Researcher: A tyrosine on one helix of the target, a bacterial YCII-related domain-containing protein, meets both helices of a 64-residue minibinder.

The target reads: MKYVLMFVDTEEYAKELEALSPAELEDVYQRVNQWFIDHAAKIRNSGSKLQGASSATTVRLDGPEPVTTDGPFMEGKEVISGFTEIEVENLDEALRMVKTWPACPVVEIRPVES

The starting binder reads: DEEFEALARLLRRLLKDYERMKKKADDDDDDDDDYFYDAFYLQFAGEMIKRLFRRLARIAAKRQ

Structure prediction before any mutation:
């Protein structure tokens, strides 16, 4: 089964990263690197990391004219920062994989339509 | 300067990893390289590299 992992950042996590010592920052990188190595066979190379929510542009098409606004389509403290596709047997396997994610504080697991 | 040296070592490691991943991503070469590629991970490493450059620049500016 295929799932999209949506990685979600917060302003608090971004501030935490800026405050890390060099050793702590190296530890974050090493754990992320190891996570991708450990799960390489399950990762489908179709993802991307996104720029911050402030770079977003939203167009609403549900009125009589298109309306364009700066910023993400939903206001909030949690912003999507990237995504990747995985292929695993079931949701339980996806959960075991994601529970060890060592970086951004939230990951959403979304099944891909077949 | 201990902080500068630690950051410089980490930056060199990330640059090496980034170049290997980017080469694999950009080339149509054989896939039997030991190093994996993922577009999200490549961009994560790139963001960390930018962060390290900014920190090193700040430290260098304080030395003046």

Modeller: That is the target's Tyr29, in a site spanning helices, strands and loops. All structures and binding changes here are computed predictions, not measurements.

Researcher: A6L and L7A change neighbours in the binder's first helix that both rest on the target's Pro22. Is predicted binding stronger or weaker?

Modeller: Weaker, with no reliable pose. Exchanging the small and large side chains may spoil the fit around the proline, but neither swap is tested alone.

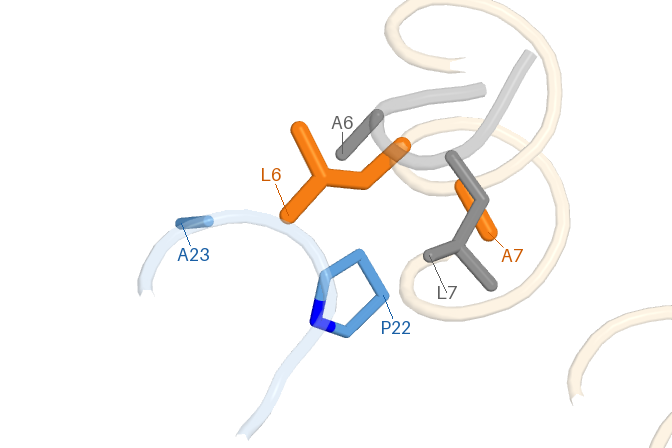
A6L and L7A near target Pro22 and Ala23, with old side chains gray, new ones orange and target residues blue. Here and below, any dashes link polar atoms that lie close in one sampled model; the text follows the consensus of the predictions, so the two can differ.

Researcher: Binder Leu10 lies against the target's Leu25 and Glu26. What is expected of L10Y?

Modeller: Probably much diminished binding. The placement becomes uncertain, perhaps because a rigid aromatic ring cannot fit where leucine does.

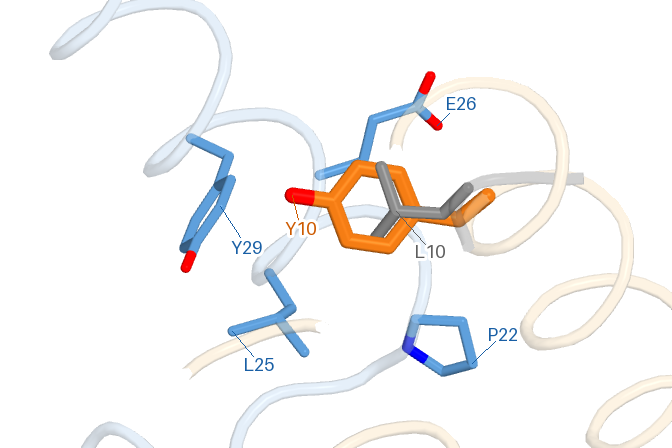
L10Y with target Pro22, Leu25, Glu26 and Tyr29.

Researcher: In the second helix, Gln43 hydrogen-bonds to target Ser48 and the Lys49 backbone, and Arg55 to the target's Leu20 backbone. Where does Q43S with R55L land?

Modeller: Far below the starting design in predicted binding, without a trustworthy pose. Serine may be too short for those bonds and leucine's side chain cannot make any, so either could be responsible.

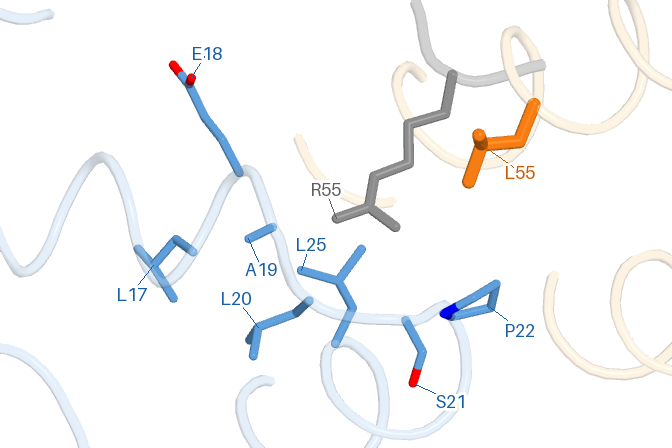
R55L near target Leu17, Leu20 and Leu25.

Researcher: Binder Phe40 nestles among the target's Phe7, Phe36, Ser48 and Gly82. What happens to binding with F40Y?

Modeller: It likely goes up, making this mutant the current lead. Tyr40 keeps Phe7, Phe36 and Ser48, trading Gly82 for Lys49. A ring with a polar tip plausibly suits this partly aromatic, partly polar pocket, though no new hydrogen bond appears.

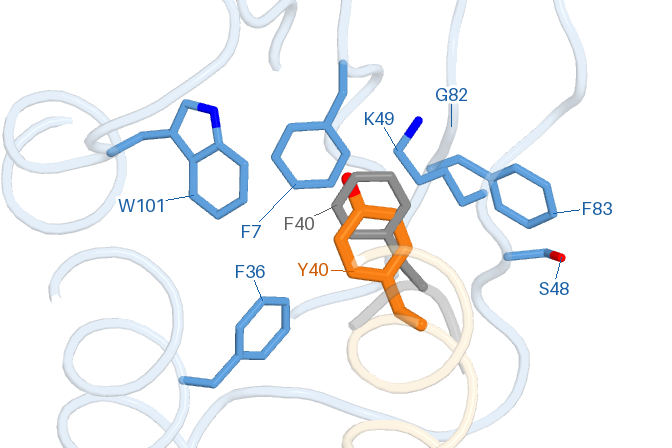
F40Y among target Phe7, Phe36, Ser48 and Lys49.

Researcher: The binder's own Phe36, in its loop, touches target Asn45 and Ser46. Would you keep F36Y or drop it?

Modeller: Either way; predicted binding is about the same, so the lead stands. Tyr36 touches target Ala40 instead, and binder Asp38 gains a hydrogen bond to target Thr84. The loop seems to rearrange without net benefit.

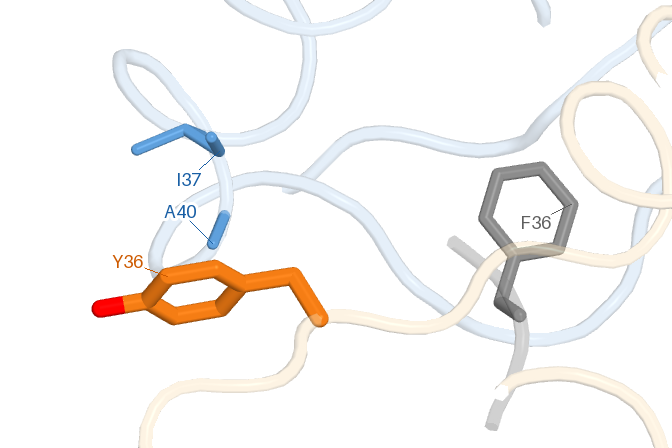
F36Y near target Ile37 and Ala40, with the old binder laid onto the new pose.

Researcher: Leu52, in the binder's second helix, only grazes target Leu25. Is L52M predicted to be stronger or weaker?

Modeller: Weaker. Methionine does settle against Leu25, while binder Arg13 loses target Gln30. These contacts don't clearly explain the decline.

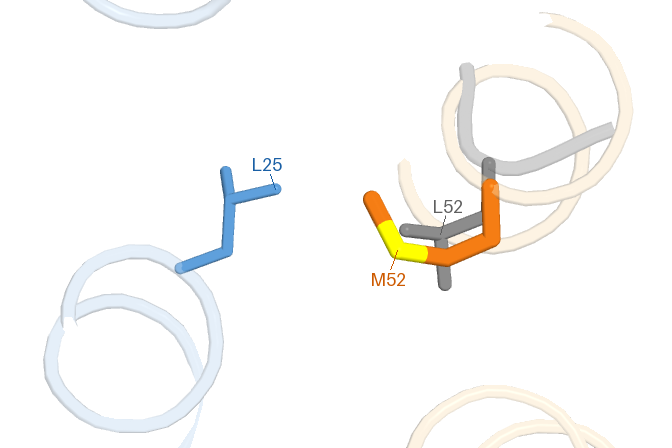
L52M beside target Leu25.

Researcher: R55M replaces the binder arginine that bonds to the target's Leu20 backbone. What is the expected outcome?

Modeller: Probably diminished binding. Met55 just brushes Leu20 and Leu25, the pose shifts, and binder Ala6 leaves target Pro22. The lost hydrogen bond may help hold the helix in place.

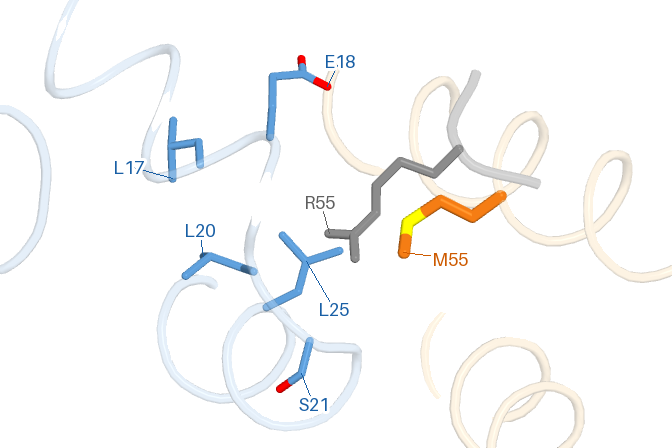
R55M near target Glu18, Leu20 and Leu25.

Researcher: Y40T changes the binder's ring in the Phe7 pocket, and R51M an arginine that touches target Leu17 and forms a salt bridge with Glu18. Where does the pair land?

Modeller: Below the current lead, as modelled. Thr40 keeps Phe7 and bonds to the target backbone at Ser48 and Phe83, but loses Phe36. Met51 lies against Leu17, Glu18 and Leu25 without the salt bridge. An underfilled pocket is a plausible cause, though the swaps aren't separated.

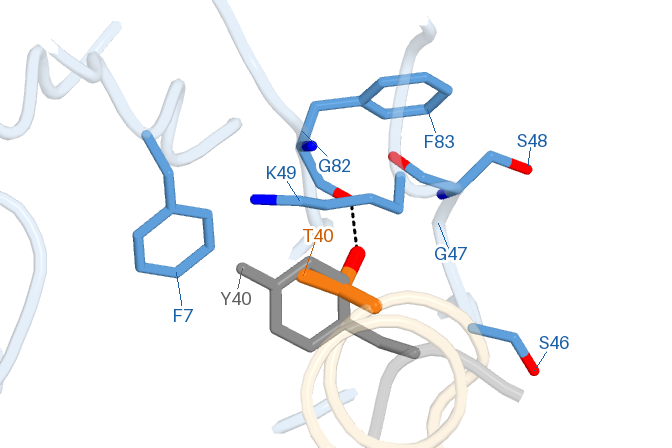
Y40T with target Phe7, Ser48 and Phe83.

Researcher: Leu14, in the binder's first helix, leans on target Tyr29. What happens to binding with L14N?

Modeller: It likely goes down. Asn14 hardly reaches the ring, and binder Leu10 loses target Leu25. A polar amide probably suits this spot poorly, and asparagine is also a weak helix former.

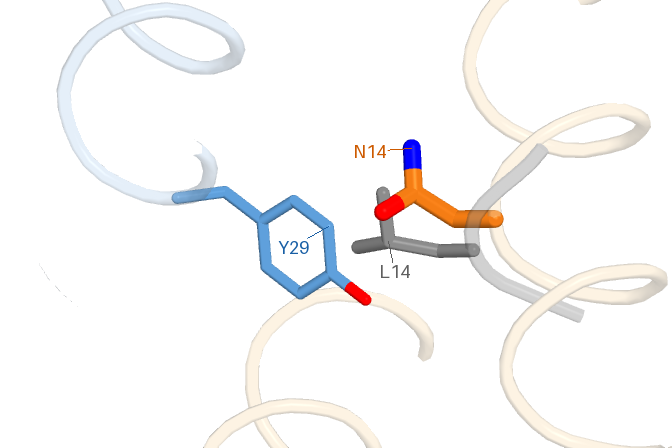
L14N beside target Tyr29.

Researcher: In the current lead, binder Phe44 contacts target Tyr29, Val32 and Lys49. Keep F44W or drop it?

Modeller: Keep it; predicted binding improves, and Trp44 joins Tyr40 in the lead. It retains those partners and reaches Val28. The larger ring presumably covers this greasy surface better, even though binder Tyr41 loses its hydrogen bond to Tyr29.

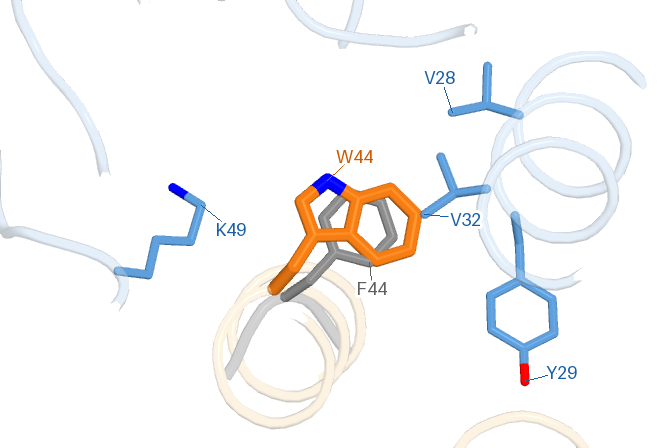
F44W among target Val28, Tyr29, Val32 and Lys49.

Researcher: Binder Tyr40 now touches target Phe7, Phe36, Ser48, Lys49, Gly82 and Trp101. Is Y40N predicted to be stronger or weaker?

Modeller: Far weaker, and no dependable pose emerges. A small amide probably cannot replace the ring's packing, which fits the result for the threonine-containing mutant.

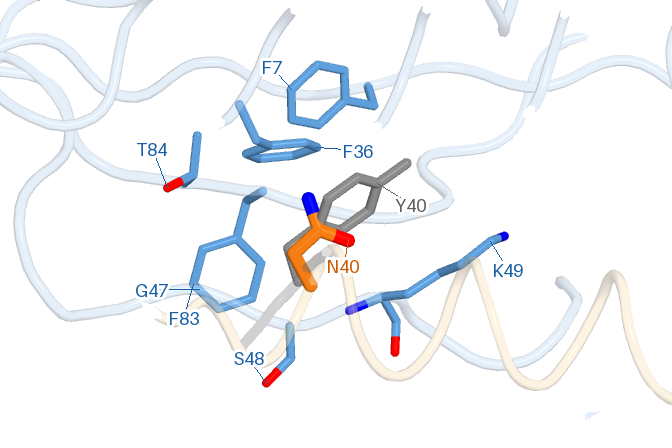
Y40N near target Phe7, Phe36, Ser48 and Lys49.

Researcher: The binder's loop residue Phe36 now sits against target Phe36, Ala40 and Ile43. What is expected of F36R?

Modeller: Probably unchanged binding, so phenylalanine stays. Arg36 makes no lasting contact with the target, suggesting that this side chain contributes little.

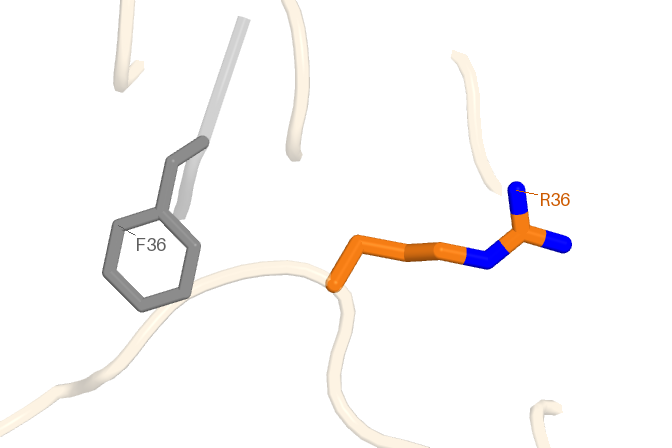
F36R, with the old binder laid onto the new pose and no target residue close enough to draw.

Researcher: Binder Leu14 rests on target Tyr29, and binder Ala39 hydrogen-bonds through its backbone to target Asn45. Where does L14H with A39L land?

Modeller: Far below the current lead in the prediction, with the docking unresolved. A polar histidine beside Tyr29 could be unwelcome, as could extra bulk at position 39.

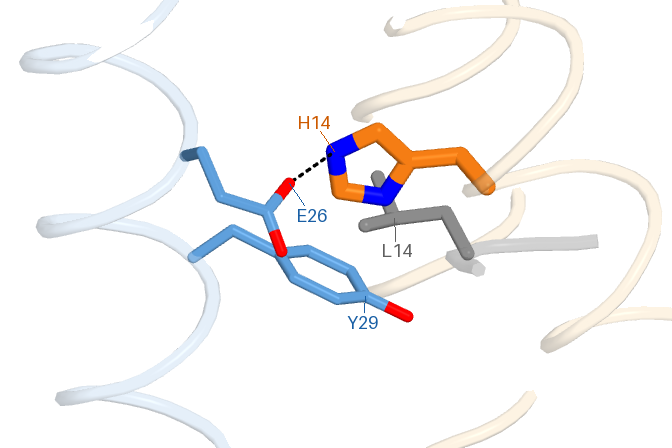
L14H near target Glu26 and Tyr29.

Researcher: L14A shortens that same binder leucine at Tyr29, while R51F replaces the arginine touching target Leu17 and paired with Glu18. What happens to binding?

Modeller: It likely goes up, and both swaps enter the lead. Ala14 still touches Tyr29, as binder Leu10 now does too. Phe51 lies across Leu17, Glu18 and Leu25. Nonpolar packing may outweigh the lost salt bridge, and alanine may let the helix settle, but neither swap can take the credit alone.

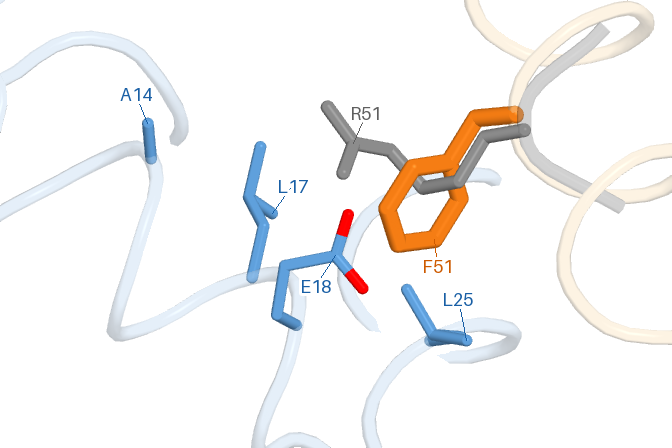
R51F with target Ala14, Leu17, Glu18 and Leu25.

Researcher: A39L enlarges the binder residue whose backbone bonds to target Asn45, and W44F shrinks the ring on target Tyr29, Val32 and Lys49. Keep or drop?

Modeller: Drop it; predicted binding suffers. Leu39 preserves the backbone bond, but Phe44 loses Tyr29. That agrees with the earlier preference for tryptophan, although leucine may share the blame.

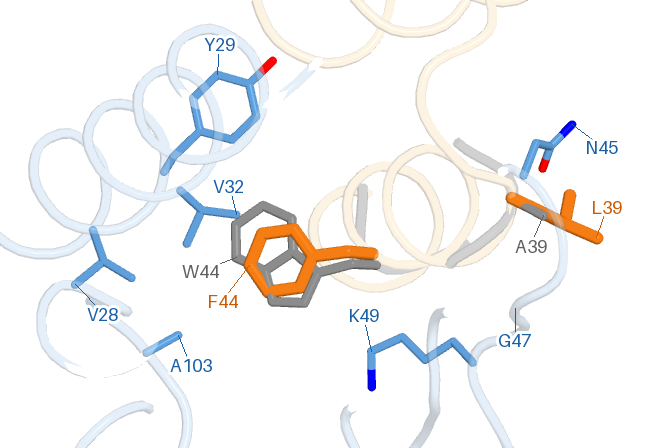
W44F and A39L near target Tyr29, Val32, Asn45 and Lys49.

Researcher: Binder Tyr41 lies along target Val32, Asn33 and Phe36, hydrogen-bonding to Asn33. Is Y41E predicted to be stronger or weaker?

Modeller: Weaker. Glu41 retains only Phe36. It probably costs both ring packing and the hydrogen bond, while putting a charge beside nonpolar residues.

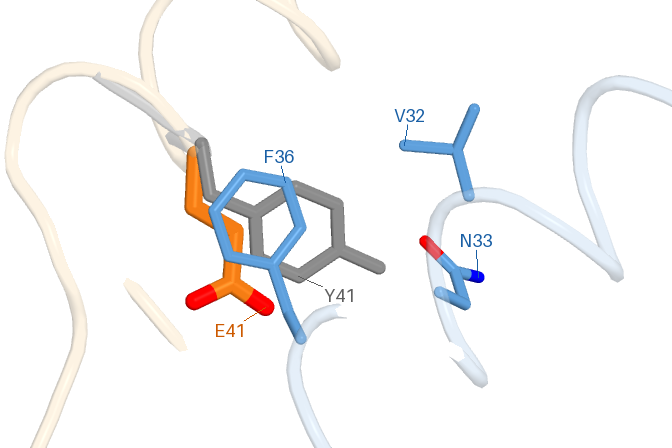
Y41E with target Val32, Asn33 and Phe36.

Researcher: Which design comes out best overall?

Modeller: The one carrying L14A, F40Y, F44W and R51F. Its predicted binding is far better than the starting design's, and its interface is modelled with confidence.

Its sequence is: DEEFEALARLLRRALKDYERMKKKADDDDDDDDDYFYDAYYLQWAGEMIKFLFRRLARIAAKRQ

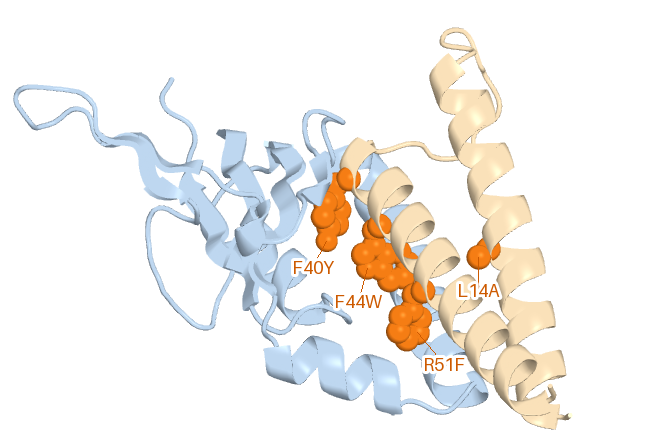
The final complex, with the target pale blue, the binder pale orange and side chains that differ from the start as orange spheres.

Researcher: What does this target want from a binder?

Modeller: The predictions favor aromatic side chains along the binder's second helix: Tyr40 in the pocket lined by target Phe7 and Phe36, Tyr41 bonding to Asn33, and Trp44 over Tyr29 and Val32. Phe51 on the target's Leu17 and Leu25 is favored together with Ala14 at Tyr29.

Around that core, they favor keeping binder Ala6 and Leu7 at Pro22, Leu10 at Leu25, and Arg55 bonding to the target backbone. Gln43 and Ala39 also seem worth keeping, though neither is changed alone. Binder position 36 tolerates tyrosine or arginine.

They disfavor a small polar residue at binder position 40, glutamate at 41, asparagine at 14, tyrosine at 10 and methionine at 52 or 55.